Changing an antibody, step by step, against a phage tail fiber protein

The target is the tail fiber protein from Kleczkowskavirus; the sequence used here may be only one domain of it.

Target sequence: MDIQGALFTNQNATGNGNAVSLLSGGQYIFDVAGTFGGTTVKLQRLASDKATWIDVGSDASFTAAGHVLVTLSAGQYRAVSTGGAPAGIYSSLRSAF

Starting antibody, heavy chain variable domain (HC) and light chain variable domain (LC), each numbered sequentially from its first residue: VH: QVQLVQSGAEVKKPGSSVKVSCKASGGTSRYLVLSWVRQAPGQGLEWMGWILISLDWTNYAQKFQGRVIITADESSNTAYMELNSLKSEDTAVYYCAKVQRDDEASPGILNLLGLDIWGQGTMVTVSS VL: DIVLTQTPLSLPVSLGDQASISCRSSQSLLDSNGNNNLHWYLQKPGQSPKLLIYKASNRYSGVPDRFSGSGSGTDFTLKISRVEAEDLGVYFCSQSMQNQKFTFGAGTKLELK

A model of the two together, with the target as the first chain:
Amino acid sequence: MDIQGALFTNQNATGNGNAVSLLSGGQYIFDVAGTFGGTTVKLQRLASDKATWIDVGSDASFTAAGHVLVTLSAGQYRAVSTGGAPAGIYSSLRSAF
Amino acid sequence: QVQLVQSGAEVKKPGSSVKVSCKASGGTSRYLVLSWVRQAPGQGLEWMGWILISLDWTNYAQKFQGRVIITADESSNTAYMELNSLKSEDTAVYYCAKVQRDDEASPGILNLLGLDIWGQGTMVTVSS
Amino acid sequence: DIVLTQTPLSLPVSLGDQASISCRSSQSLLDSNGNNNLHWYLQKPGQSPKLLIYKASNRYSGVPDRFSGSGSGTDFTLKISRVEAEDLGVYFCSQSMQNQKFTFGAGTKLELK
């Protein structure tokens, strides 16, 4: 069963999404949809200090609806929306295969 | 079957801290997740946070962020909940409970369901 | 936070009655896999809560078949076909959407008339 990890569910303001915990590394799809209103949505990983969230990379960043294949290690991940006036943002990680 | 046994009741003064333990035994899984839930007298259930013991991953309810610290000792399969700066409204029964995982047969994205096994509860009374 | 609203808060019954308890969520609990992340518990007086139903409609091991759960999205119902004395207590719904925060409804007390 491919269990989808939700990062944003109907996000209507800038800010940090809910964490998704990946128990295993592999290939995932990072997707974002909704009304961006000038926001940027990025995928981040919790660092080993358990406090700092680090951008996964420049290709895991959206200013409009889209999806991308990402190779991720096990860890805790979140999306962040910065700038603009987002409305109805949905985003997830799901297993690519 | 998993069994959860909690430490005994405590009486505390305002401003102090309490640390409640919860030992898991029996056929525990590799990715055991334990949740802490409290219940003030005559009140409903209030989720405080969870810990995935083997990876030391935690998630806290916003209300308790900064006041609660959930830790674990993997070698003894024991979780701890420490609540700081106690007030009289913290008087409650504190439960630990095992969280069901939907992905137990197919590890990947952590997906948590209900609280299927509960400890006996630990009464914490905060009074002057 | 996802808010769960239970109705009624108190449900007086006679033994043998059918009972029905509602839980309404402020947001959909239906995930992309088609599962509803809504669970039901019974807390008998002086005891720890016990899981009855998970994923809206699945009876947990050892739970009698007189308990059934239904609903999807935002509206969920727990039914007891014939209330027995051992069924008395407080029923809670909870949600586990997205592995993030757990929240509970306020509870429904099932009590004798």

Every structure and every verdict on binding below was computed, and none has been tested in the laboratory.

What was modeled first was HC L55→V together with LC S32→K, and the pair appeared to impair binding to the target. HC L55, in CDR-H2, had made only slight contact with target L23 and K50, and valine kept just the touch on K50. LC S32, in CDR-L1, had hydrogen-bonded to target Q4 and packed against it; lysine kept the packing but not the hydrogen bond. Nearby, HC W57 also lost its packing on target L23. One plausible reason is that valine, being smaller than leucine, filled less space beside L23. The starting antibody remained the current lead.

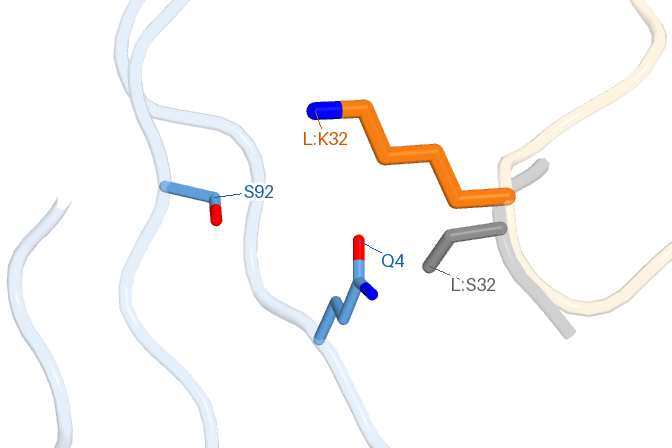
LC S32→K near target Q4 and S92, with the old side chain in gray, the new one in orange and the target's residues in blue. In every panel, a dashed line is a polar contact in that particular model; the text goes by what most predictions agree on, which may be fewer bonds.

Following HC L110→V and LC Q100→S, the binder was predicted to bind the target less tightly than the current lead, which was kept. HC L110 sits in CDR-H3, where its backbone hydrogen-bonded to the backbone of target S21 while its side chain packed on S21 and L23. Valine preserved all of this. LC Q100, in CDR-L3, had only grazed target A19 and V20, whereas serine packed on target N18 and hydrogen-bonded to it. The listed contacts therefore do not explain the decline.

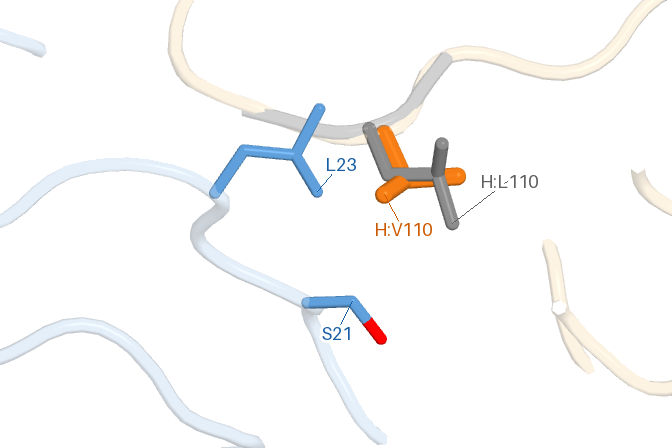
HC L110→V beside target S21 and L23.

For the variant with HC L55→S and HC N111→A, binding to the target probably deteriorated sharply, so the current lead was unchanged. L55 had touched target L23 and K50 lightly, and N111, in CDR-H3, had packed on target I3. In the variant, neither new residue could be placed reliably against the target. Serine is small and polar, which may suit the neighborhood of L23 poorly, but the two substitutions came together and their effects cannot be separated.

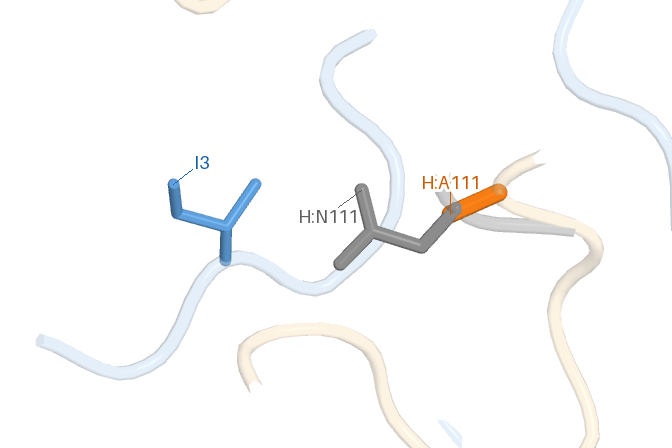
HC N111→A near target I3.

Predicted binding verdict, HC D102→V with LC S32→Q in the binder: roughly steady, with no gain to carry forward. HC D102, in CDR-H3, had only brushed target I3, and valine brushed L23 instead. LC Q32 kept both the hydrogen bond to target Q4 and the packing on it that serine had provided. HC I109 also gained packing on target I3. Glutamine, like serine, is polar and uncharged, which may be why it could stand in at this position.

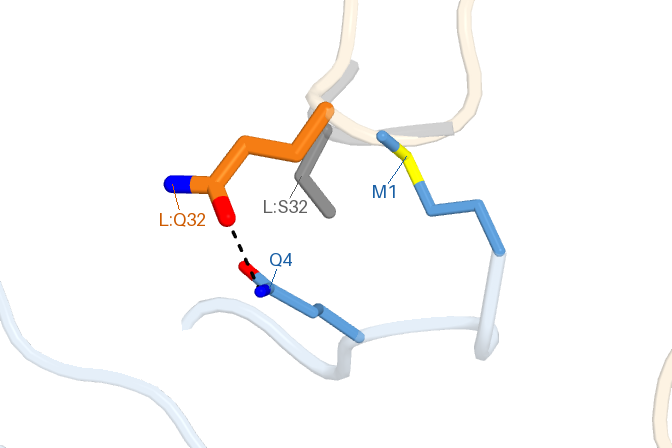
LC S32→Q near target M1 and Q4.

What was modeled next was HC D102→L with LC N33→S, and it appeared to leave binding to the target about as it was. The current lead therefore stayed. Leucine at HC 102 touched target I3 as lightly as aspartate had. LC N33, in CDR-L1, had made slight contact with target M1, D2, I3 and Q4; the serine side chain formed a hydrogen bond to the backbone of D2. With so little contact at HC 102 before or after, a change there might be expected to matter little.

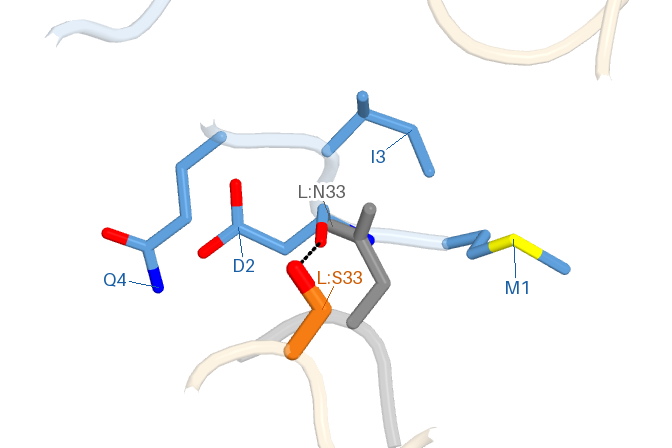
LC N33→S near target M1, D2, I3 and Q4.

Following HC Y31→W and HC L110→W, the binder was predicted to bind the target far less tightly than the current lead, which was retained. Y31, in CDR-H1, had packed on target L23, and L110 had paired with S21 through its backbone while packing on S21 and L23. Neither tryptophan was given a dependable position at the interface. Tryptophan is much bulkier than leucine and may not have fitted at position 110, though the model does not isolate that substitution from the one at 31.

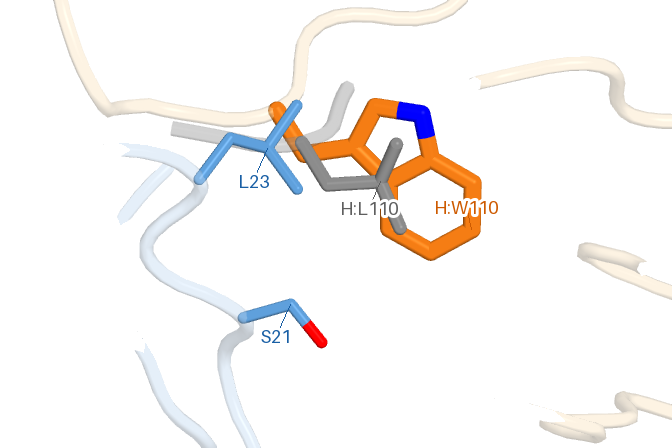
HC L110→W beside target S21 and L23.

For the HC Y31→L and HC L110→H variant, binding to the target probably worsened by a wide margin, and the current lead carried on. The same two contact points were altered: Y31 against target L23, and L110 against S21 and L23. Once again the model could not settle either replacement with confidence. Histidine is more polar than leucine, a likely handicap beside L23, while leucine at 31 gave up tyrosine's aromatic ring. Which loss mattered more is unknown.

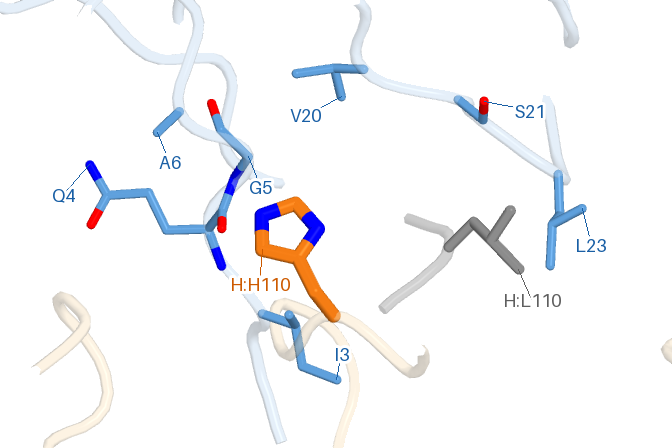
HC L110→H laid onto the earlier design's pose, with target I3, Q4, G5, A6, V20, S21 and L23.

Predicted binding verdict, HC G108→R with HC L110→T in the binder: much worsened, leaving the current lead in place. G108, in CDR-H3, had joined its backbone to that of target L23 by a hydrogen bond, two residues before L110 did the same with S21. The variant's model gave no trustworthy placement for either new residue. Arginine brings a long, charged side chain where glycine has none, which may have disturbed this closely spaced pairing.

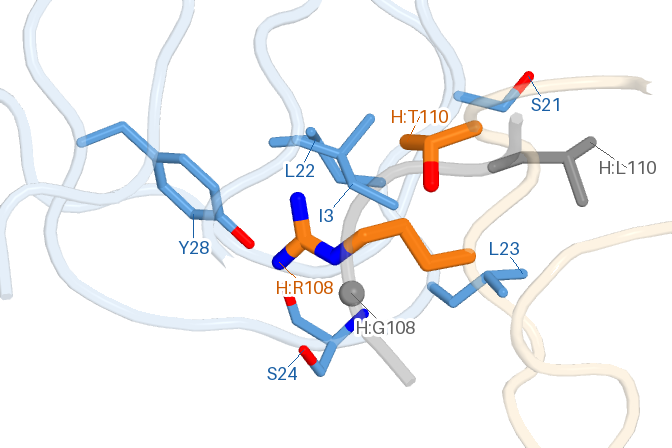
HC G108→R and HC L110→T laid onto the earlier design's pose, with target I3, S21, L22, L23, S24 and Y28.

What was modeled here was HC D103→T with HC L110→V, and it appeared to impair binding to the target severely. The current lead was not replaced. D103, in CDR-H3, had barely met target L23, while L110 had both its backbone pairing with S21 and its packing on S21 and L23. Neither threonine nor valine was positioned with any certainty. Valine at 110 had kept its contacts when paired with LC Q100→S, so the contacts alone do not say why this combination fared so much worse.

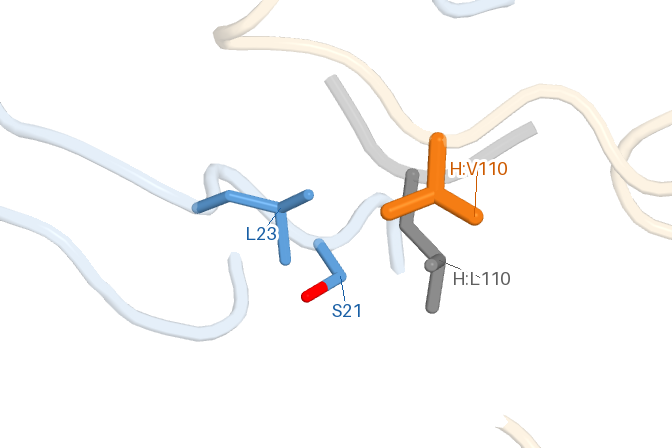
HC L110→V beside target S21 and L23, in the variant that also carries HC D103→T.

Following HC W57→F and HC N111→E, the binder was predicted to bind the target more tightly, and this variant became the current lead. W57, in CDR-H2, had packed on target S21, L22, L23, G75 and Q76; phenylalanine kept S21, G75 and Q76. N111 had packed on target I3, and glutamate only skimmed it. Meanwhile HC L55 gained packing on target L23. Phenylalanine is smaller than tryptophan but still aromatic, so it may have made room for L55. The separate contribution of glutamate is not known.

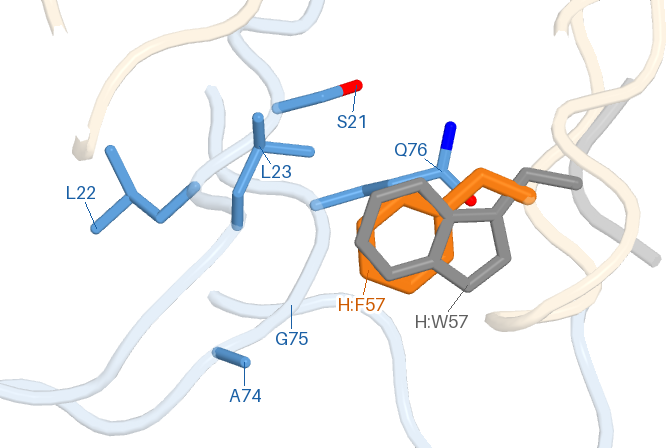
HC W57→F near target S21, L22, L23, A74, G75 and Q76.

For the HC I109→Q and LC N35→M variant, binding to the target probably declined, so the lead with F57 and E111 was kept. I109, in CDR-H3, had packed on target Y28 and R94; glutamine packed on I3 and L22 instead. LC position 35, in CDR-L1, had no steady target contact with either residue, but nearby LC N33 lost its packing on target I3. Glutamine is polar where isoleucine is greasy, a plausible disadvantage in this setting.

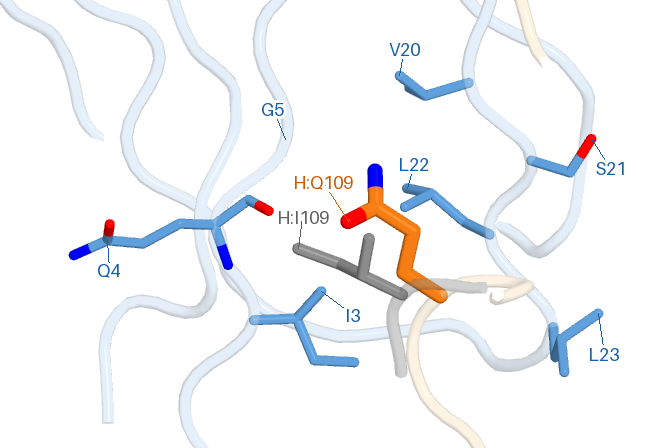
HC I109→Q near target I3, Q4, G5, V20, S21, L22 and L23.

Predicted binding verdict, HC E104→R with LC Q100→E in the binder: improved, and the variant became the new current lead. HC position 104, in CDR-H3, made no steady contact with the target before or after. LC Q100 had none either, but glutamate there packed on target V20 and S21 and hydrogen-bonded to S21, including its backbone. A charged acid is a strong hydrogen-bonding partner for a serine, which may account for some of the gain, although the arginine was never tested apart from it.

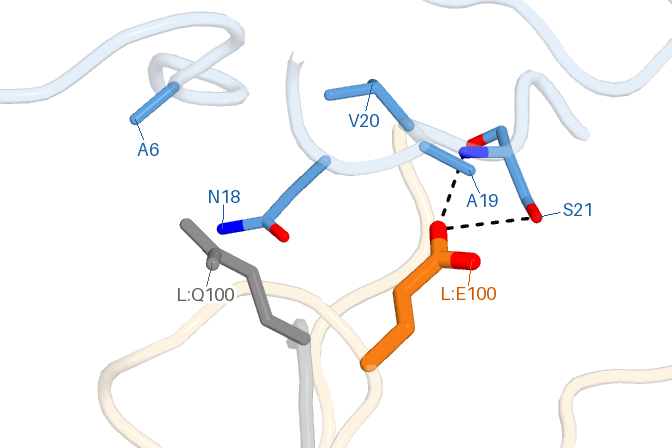
LC Q100→E near target A6, N18, A19, V20 and S21.

What was modeled from this lead was HC F57→T with HC I109→H, and it appeared to impair binding to the target heavily. The current lead stood. F57 had packed on target S21, G75 and Q76, and threonine kept only Q76. I109 had packed on I3, Q4, Y28 and R94; histidine packed on G5, V20, L22 and R94 and hydrogen-bonded to the backbone of L93. HC L55 also gained packing on A74. New contacts did not rescue the variant, perhaps because threonine lacks an aromatic ring.

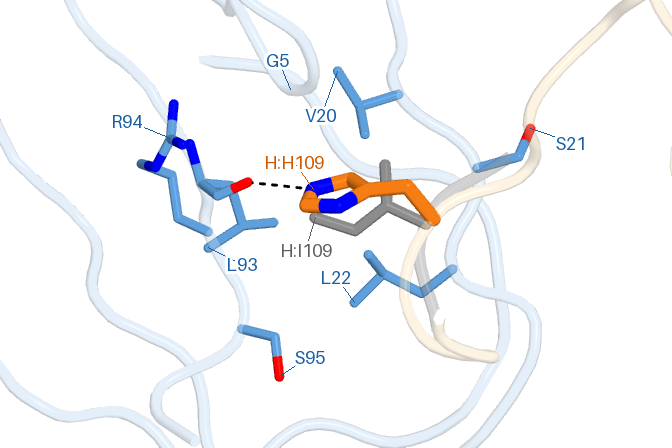
HC I109→H near target G5, V20, S21, L22, L93, R94 and S95.

Following HC L55→Y and LC N99→I, the binder was predicted to bind the target much less tightly, and the current lead was retained. L55 had packed on target L23. Tyrosine did so too, and its side chain added a hydrogen bond to the L23 backbone. LC N99, in CDR-L3, had lightly touched target N18 and A19, and isoleucine touched only N18. These contacts do not account for so large a drop.

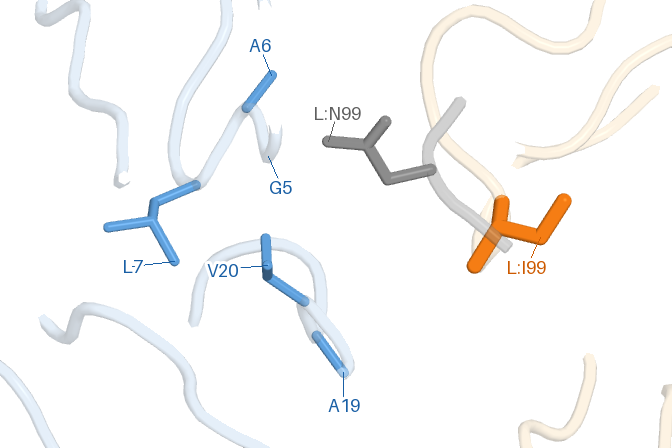
LC N99→I near target G5, A6, L7, A19 and V20.

For the HC L110→Q and LC N33→L variant, binding to the target probably fell steeply, and the current lead did not change. L110 had held its backbone pairing with target S21 and its packing on S21 and L23, while LC N33 had made slight contact with M1, D2, I3 and Q4. Neither replacement settled into a believable position. Glutamine's polar side chain may be a poor substitute for leucine next to L23.

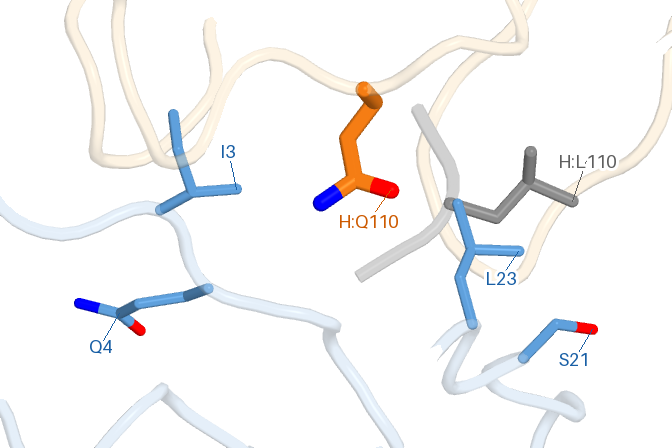
HC L110→Q laid onto the earlier design's pose, with target I3, Q4, S21 and L23.

Predicted binding verdict, HC F57→K with HC R101→Y in the binder: far worse, so the current lead held. Lysine at 57 packed only on target Q76, losing S21 and G75. R101, in CDR-H3, had scarcely touched target L23, and tyrosine did no more. Around them, HC L55 lost its packing on L23, HC D56 its salt bridge with K50, and HC T58 its backbone hydrogen bond to Q76. Lysine is charged and has no aromatic ring, which may explain the poor fit at 57.

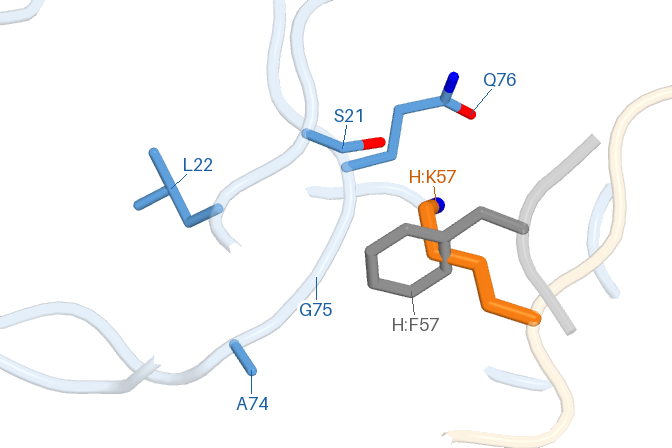
HC F57→K near target S21, L22, A74, G75 and Q76.

The best design overall was the lead reached with HC R104 and LC E100, which also carried HC F57 and HC E111. It was predicted to bind far better than the starting antibody: VH: QVQLVQSGAEVKKPGSSVKVSCKASGGTSRYLVLSWVRQAPGQGLEWMGWILISLDFTNYAQKFQGRVIITADESSNTAYMELNSLKSEDTAVYYCAKVQRDDRASPGILELLGLDIWGQGTMVTVSS VL: DIVLTQTPLSLPVSLGDQASISCRSSQSLLDSNGNNNLHWYLQKPGQSPKLLIYKASNRYSGVPDRFSGSGSGTDFTLKISRVEAEDLGVYFCSQSMQNEKFTFGAGTKLELK

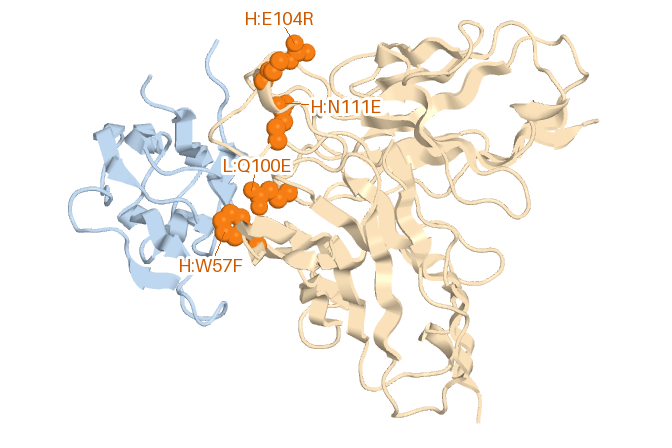
The whole final complex, with the target in pale blue, the binder in pale orange and the side chains that differ from the start as orange spheres.

The predictions favor a binder that centers on target S21 and L23. At HC 110 they favor leucine: valine, tryptophan, histidine, threonine and glutamine all fared worse, though always alongside another substitution. Keeping glycine at HC 108 and tyrosine at HC 31 also looks prudent, with the same caution. HC 57 seems to need an aromatic side chain, with phenylalanine in the best design and threonine and lysine in variants that fell far behind. HC 55 favors leucine over valine, serine or tyrosine, and HC 109 favors isoleucine over glutamine or histidine. HC D56 is worth keeping for its salt bridge with target K50, although it was never varied.

On the light chain, glutamate at position 100 is favored for its contacts with target S21, while serine there came with a weaker prediction. Position 32 appears to accept serine or glutamine, but lysine appeared in a weaker variant. HC 102 seems tolerant, since valine and leucine changed little. What to avoid, above all, is polar or oversized side chains at HC 110 and the loss of the aromatic ring at HC 57. Extra contacts alone are no guarantee, as HC Y55 and HC H109 showed.